Student: How does a small protein grip a site made of exposed strands and loops, where aromatic and greasy side chains sit among amides and acids? It has to cover the nonpolar parts without stranding polar groups away from water. Our target is an EGF-like domain-containing protein from Bacteroidota, and the binder is an 81-residue minibinder.

Target sequence: MMSRNLLVIPVTLLMLTLTNCGDRRSCDDVVCGNNQSCINGNCYCLDGYEGPECQSIAAQKYVGNYTVVANCFQGSYIGAPFDFILWDGAYPNRVTFGNFMNQGSVDAFIYTSPANEGNIIEFAVNRGSFQANVSGQYLNNTGAGDILLNVQYYFGSQYGECQLTYYKQ

Starting binder: MVSKERLKAIVEEFDENDLDLGLEVDAGNITIENYFSNDKTETVYFEVQSGDEIYSFVVKIDKDDGEVQKIRLFSIYPAEN

The predicted pose of the binder on its target:
């Protein structure tokens, strides 16, 4: 019995949908490689793994020293113009910002896109008077290792919304 | 404040409409991992255990009308034995 489902290539071409004759969108018969999982009939890297065989650890590309430039559209930037990122080797998708917005060490989480790139950043911080939500991305198009973060935060009664650009040194 | 029962309903709708994973969602299988709230929105990071796997979500909800502004499944990993 043939499946009627499809390949998942939604960003490529509409023409691929015309070849979807009787295909299955099922993981029942899909065997994924190391560091991969099946979703809707296709294998994708587990979070923190990247590359064509999901062989690379995404956290490692983030490690380094950064100049931080802030553009706030509400509030003021409360951080330093520098930060650094470390990886402790525990999880492929967790890095530590050394002094995030002058609040000391903050664990950050990165996630792997459907294109098998560990470029998605999503996390929250809750530390007494400092609360933040961070959404961002690793900037592939520069090849420089830069990071863009969108931050909403409270520091005590102060509220801010800032875009932070981390320029890798 | 967003309840686990509301999160269950959100995930069930998201699965039915977009994921098609057949998630078995129950409020007792939801763990809230983190959150952020401002005057306009509430953002919740939570996990759903369905079978032997844990599914990590983030949801952003408009406080004025209760509409889901954003939902993302960003992680799937095995539950511990």
């Amino acid at each position: 019995m043939m499946s009627r489902n499809l390949l998942v290539i939604p960003v490529t071409l509409l023409m691929l949908t015309l070849t979807n004759c009787g295909d299955r969108r099922s993981c029942d018969d899909v065997v994924c490689g190391n560091n991969q999982s099946c979703i809707n009939g296709n294998c994708y890297c587990l979070d923190g793994y990247e590359g064509p065989e999901c062989q690379s650890i995404a956290a490692q590309k983030y490690v380094g020293n950064y100049t931080v430039v802030a553009n706030c559209f509400q509030g003021s930037y409360i951080g330093a113009p520098f930060d650094f990122i470390l990886w402790d080797g525990a999880y492929p998708n967790r890095v530590t910002f050394g002094n995030f917005m002058n609040q000391g060490s903050v664990d950050a989480f990165i996630y792997t896109s459907p294109a098998n790139e560990g470029n998605i950043i999503e996390f929250a911080v809750n530390r007494g008077s400092f609360q933040a939500n961070v959404s961002g991305q690793y900037l592939n198009n520069t090849g420089a290792g830069d990071i863009l973060l969108n931050v909403q935060y409270y520091f005590g009664s102060q509220y801010g919304e800032c875009q932070l650009t981390y320029y890798k040194q | 404040m967003v309840s686990k029962e509301r999160l269950k309903a959100i995930v069930e709708e998201f699965d039915e409409n977009d994921l098609d994973l057949g998630l078995e969602v129950d409020a007792g299988n939801i763990t809230i991992e983190n959150y952020f709230s401002n005057d306009k929105t509430e953002t919740v990071y939570f996990e759903v255990q369905s079978g032997d796997e844990i599914y990590s979500f983030v949801v952003k909800i408009d406080k004025d009308d209760g509409e889901v502004q954003k939902i993302r499944l960003f992680s799937i990993y095995p539950a511990e034995n």

Tutor: All structures and binding outcomes here come from computer prediction, not measurement. Each round mutates the template, meaning the best binder so far. Mutated residues are always the binder's, and the partners they touch are the target's.

Student: Round 1 changes N to L at position 38, Y to F at 45 and F to Y at 74. Loop residue N38 rests on target Y154 and Y159, hydrogen-bonding to the latter. Y45 lies against E122 and F123 and bonds to N133 and the F123 backbone, while F74 touches Y111. Would this make binding worse or better?

Tutor: Far worse, as predicted, with no reliable pose. Removing the amide at 38 and the hydroxyl at 45 may cost hydrogen bonds, but no single mutation can be blamed.

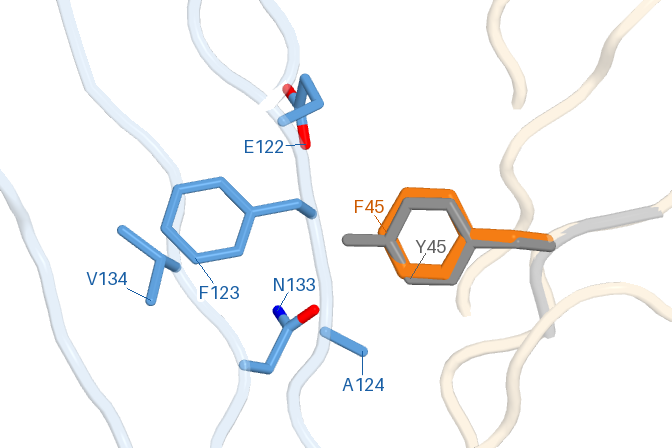
Y to F at position 45, superimposed near target E122, F123 and N133, with the old side chain gray, the new one orange and target residues blue. These views use one predicted model apiece and draw its polar contacts as dashes; only those that persist from model to model count as bonds in the text.

Student: Round 2 changes S to I at position 37, which grazes target Y154, and S to G at 75, which bonds to D47 and touches Y111. True or false: variant and template bind about equally?

Tutor: False; the variant is predicted to bind better and becomes the template. I37 still only grazes Y154, and G75 bonds to D47 through its backbone. Glycine may ease that approach, though either mutation could be responsible.

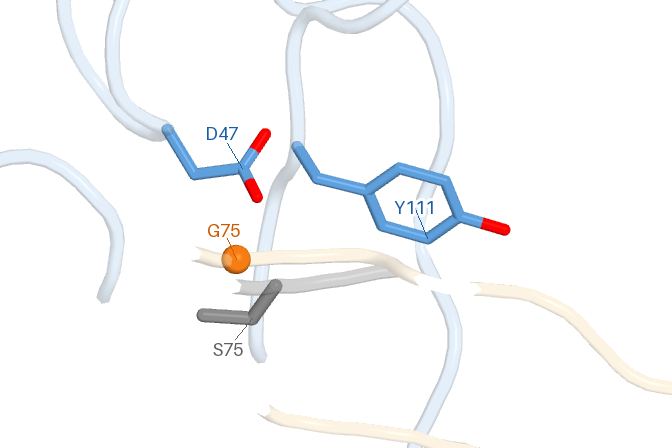
S to G at position 75, with target D47 and Y111.

Student: Round 3 changes D to P at position 39, in a loop brushing target Y154, and Y to N at 45, which covers E122, F123 and A124. Where does this variant stand?

Tutor: Far behind the template in predicted binding, with no dependable pose. Asparagine probably cannot match tyrosine's reach, and proline may distort the loop.

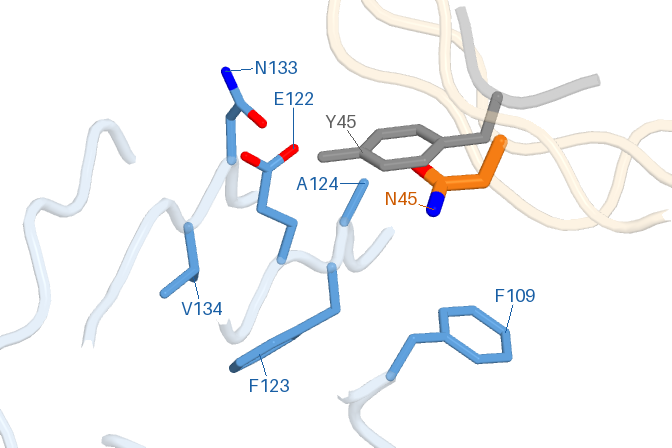
Y to N at position 45, with target E122, F123, A124 and N133.

Student: Round 4 changes Y to H at position 77, on the fourth strand, where tyrosine hydrogen-bonds to target N93. Does that damage the interface?

Tutor: Yes, predicted binding suffers. Histidine barely reaches D47. Binder R72 gains contact with I120 and the I76 backbone bonds to D47, but these apparently do not repay the lost N93 bond on this template.

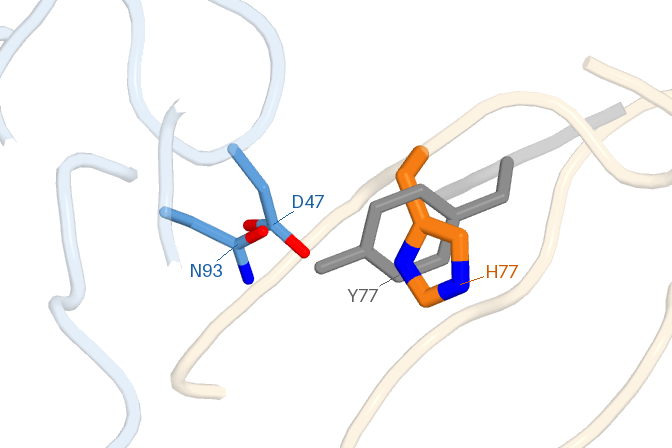
Y to H at position 77, with target D47 and N93.

Student: Round 5 changes L to N at position 19, a helix residue skimming target I39 and N40, and Y to L at 35, whose backbone bonds to N126. Is binding stronger?

Tutor: No, it is predicted to weaken. L35 keeps the backbone bond and N19 adds one to N40, so the contacts don't explain the loss.

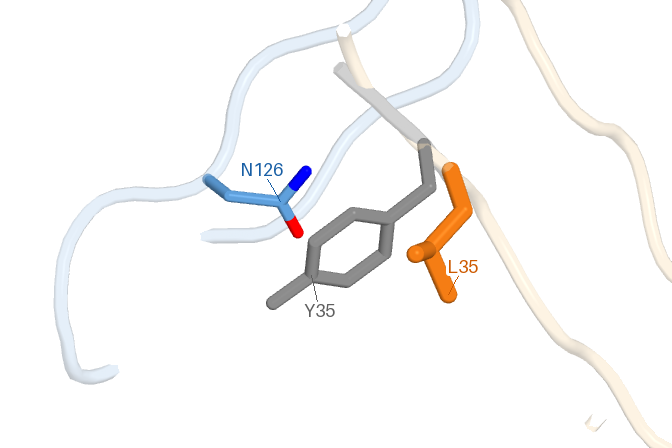
Y to L at position 35, with target N126.

Student: Round 6 changes D to E at position 18, R to F at 72 and F to L at 74. D18 grazes target N40, R72 forms a salt bridge with E122, and both R72 and F74 touch Y111. Worse or better?

Tutor: Worse, by prediction. L74 still meets Y111, but E18 and F72 find no steady partner. Binder K60 gains a bond to S135, while K70 also loses its salt bridge to E122. Leaving that acid without its positive partners is a plausible cost.

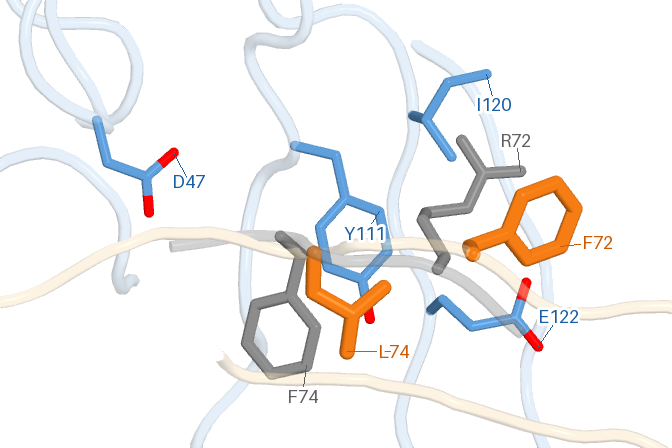
F to L at position 74 and R to F at 72, with target Y111, I120 and E122.

Student: Round 7 changes Y to L at position 35, R to I at 72 and L to D at 73. Y35 has its backbone bond to target N126, R72 meets Y111 and E122, and L73 leans on I39. Suppose I claim binding stays about equal?

Tutor: False; it is predicted to be far worse, and the pose is uncertain. Isoleucine cannot form a salt bridge, and aspartate suits a greasy neighbor poorly. Either might contribute.

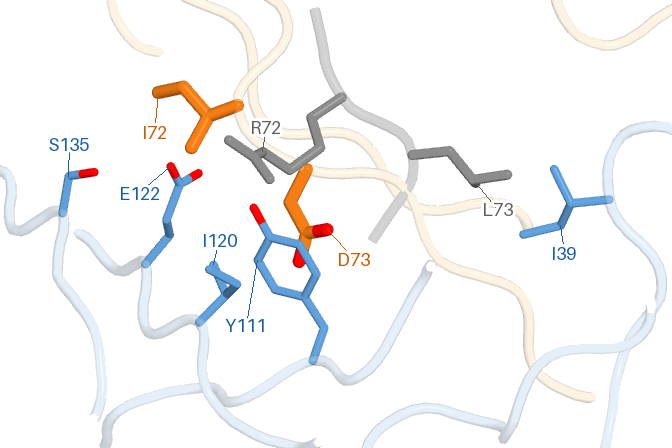
L to D at position 73 and R to I at 72, superimposed near target I39, Y111 and E122.

Student: Round 8 changes only D to F at position 39, the loop residue just touching target Y154. How does it compare with the template?

Tutor: Far behind in the prediction, without a trustworthy pose. So faint a contact doesn't explain that. Aspartate often stabilizes turns, so it may be shaping the binder's loop.

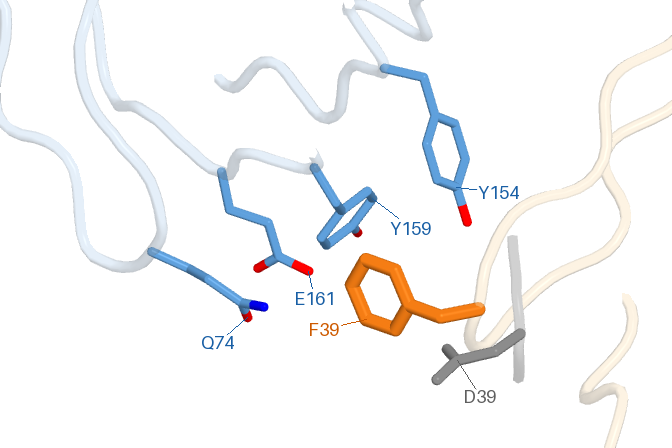
D to F at position 39, superimposed near target Y154, Y159 and E161.

Student: Round 9 changes F to L at position 74 alone, on the fourth strand against target Y111. Is the interface harmed?

Tutor: No, predicted binding benefits, and this becomes the template. Leucine touches both Y111 and E122, so its smaller, branched shape seems to fit between them. Its companions in round 6 probably masked that benefit.

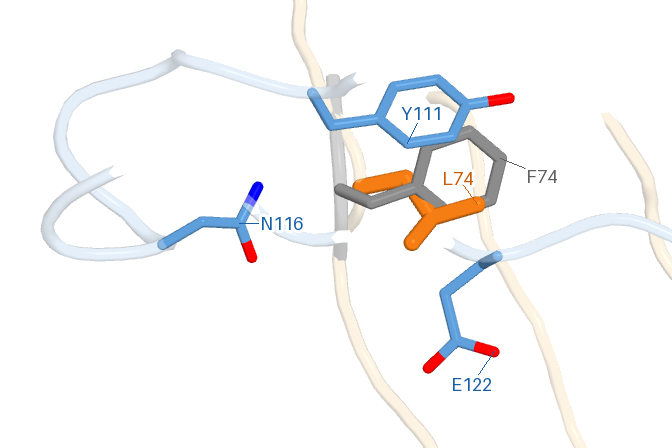
F to L at position 74, superimposed near target Y111, N116 and E122.

Student: Round 10 changes N to H at position 34, V to M at 58 and L to V at 74. N34 rests on target A124, bonding to its backbone and to N126. V58 grazes E122, and L74 touches Y111 and E122. Does binding strengthen?

Tutor: No, predicted binding falls sharply, and no convincing pose emerges. Histidine may miss the amide's bonds, methionine may crowd, or valine may fall short; this round cannot separate them.

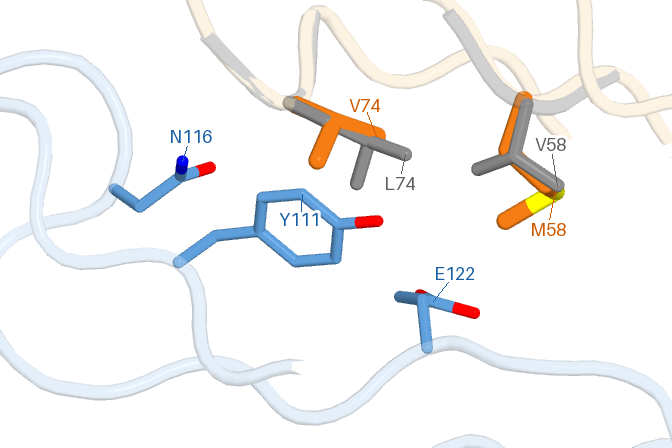
L to V at position 74 and V to M at 58, superimposed near target Y111 and E122.

Student: Round 11 changes G to P at position 75, which now lightly touches target S113. Would that help or hurt?

Tutor: It is predicted to hurt. Proline presses on D47 and the pose shifts, costing binder Y45 its packing on N133 and I76 its packing on I39. The rigid ring probably forces an awkward backbone shape.

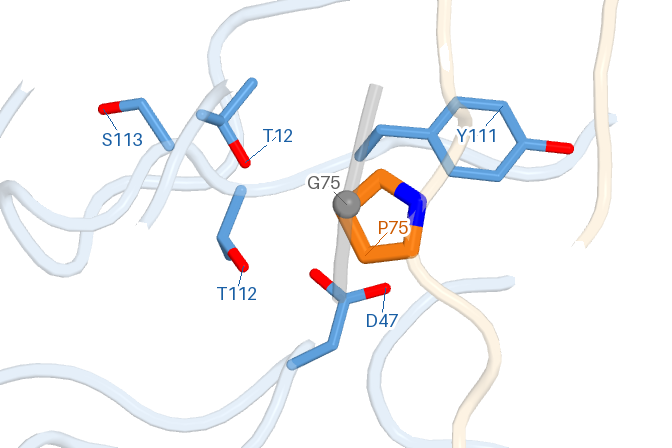
G to P at position 75, with target D47, Y111 and S113.

Student: Round 12 changes L to D at position 74, between target Y111 and E122. True or false: binding is about unchanged?

Tutor: False; modelled binding is far worse. Aspartate still touches Y111 but puts a negative charge beside E122, and binder Y45 loses its bond to the F123 backbone. Repulsion is the likely cause.

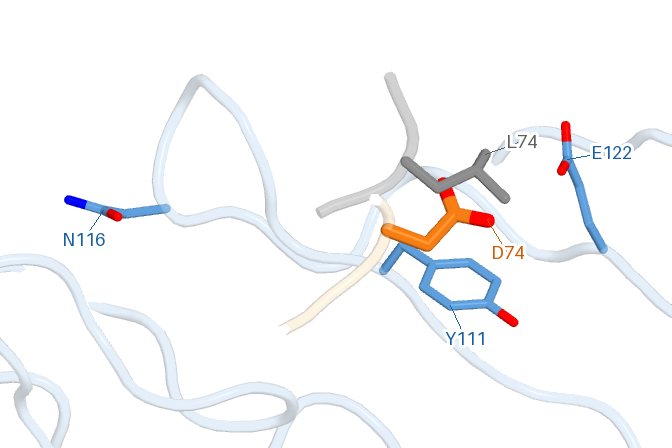
L to D at position 74, with target Y111, N116 and E122.

Student: Round 13 changes F to N at position 36, on the first strand, where the ring covers target Q131, A132, N133, Q152, Y153 and Y154. Where does that leave the variant?

Tutor: Far behind in predicted binding, with its placement uncertain. Although much of that patch is polar, it apparently needs a broad nonpolar cover that a small amide cannot supply.

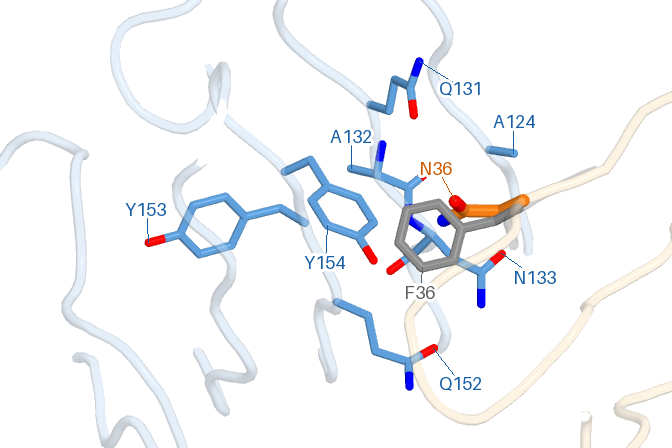
F to N at position 36, superimposed near target Q131, N133, Q152 and Y154.

Student: Round 14 changes N to M at position 38 and K to A at 70. N38 sits against target Y154 and bonds to Y159, while K70 pairs with E122 and bonds to S135. Is there damage?

Tutor: Yes, predicted binding suffers badly, and no pose is reliable. Neither new side chain can replace those polar links, which may explain it, though their shares are unknown.

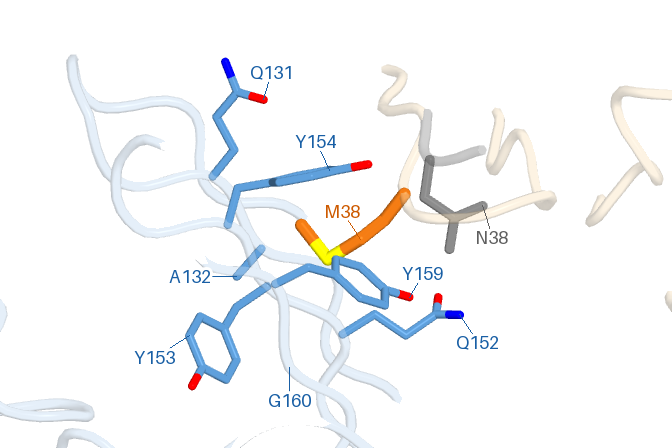
N to M at position 38, superimposed near target Y154 and Y159.

Student: Round 15 changes S to T at position 56, D to T at 65 and Y to H at 77. S56 and D65 have no steady target partner, and Y77 now only brushes D47. Does stronger binding result?

Tutor: Yes, by prediction, making this the template. T56 reaches Y111 from the third strand, T65 stays clear, and H77 skims L46 and D47. Binder Y45 gains a bond to E122, and the I76 backbone bonds to D47. Threonine's extra methyl may help, and unlike in round 4, Y77 had no N93 bond to lose. Still, the credit belongs to the set.

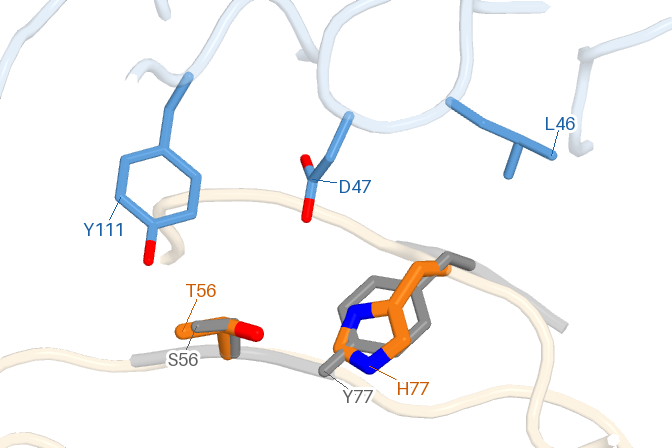
Y to H at position 77 and S to T at 56, superimposed near target L46, D47 and Y111.

Student: Round 16 changes L to Y at position 74, again beside target Y111 and E122. Worse or better?

Tutor: Worse, as modelled. Tyrosine touches F109 and Y111, and binder L19 and D20 gain bonds to N40 and S26 respectively. But N38 loses its packing on Y159, and Y45 its bond to E122. As with phenylalanine, a ring seems to fit here less well than leucine.

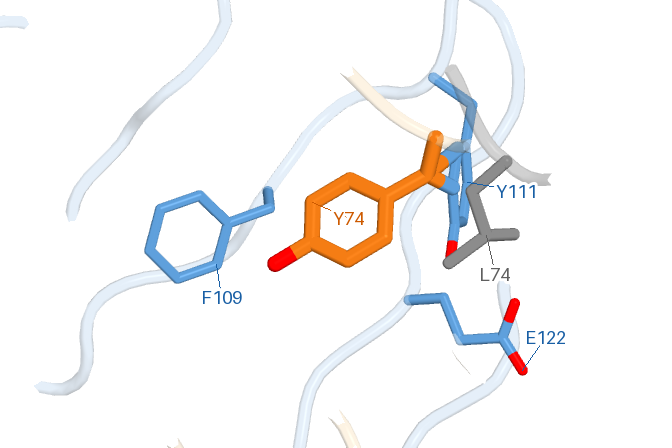
L to Y at position 74, with target F109, Y111 and E122.

Student: Which design is best overall?

Tutor: The one from round 15, carrying I37, T56, T65, L74, G75 and H77. It is predicted to bind far better than the start, with a confidently modelled interface.

Final binder: MVSKERLKAIVEEFDENDLDLGLEVDAGNITIENYFINDKTETVYFEVQSGDEIYTFVVKIDKDTGEVQKIRLLGIHPAEN

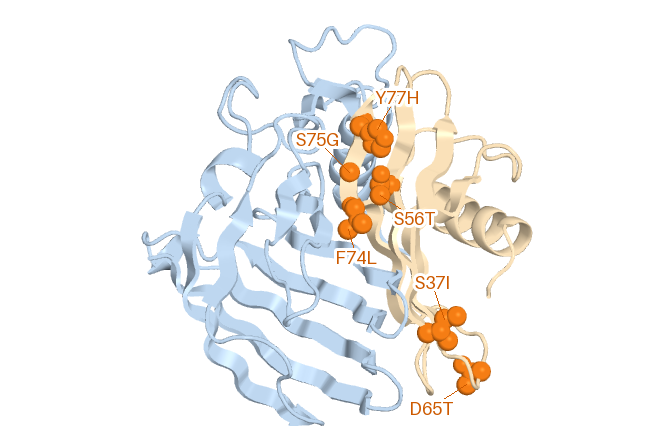
The final complex, with the target pale blue, the binder pale orange and side chains that differ from the start as orange spheres.

Student: What does this target want from a binder?

Tutor: The predictions favor a broad ring at binder position 36, over the target patch around N133 and Y154, and leucine at 74, between Y111 and E122. They also favor keeping N34 for target A124 and N126, N38 for Y159, Y45 for E122 through A124 and N133, and a positive R72 for E122, although those were changed only alongside other mutations. Binder I76 lies on target I39 and L46 and offers its backbone to D47. Glycine at 75 and threonine at 56 arrived in favorable combinations.

The predictions argue against an acid or an aromatic ring at 74, proline at 75 and a small polar residue at 36. They also discourage replacing D39 with a bulky ring, even though it hardly touches the target.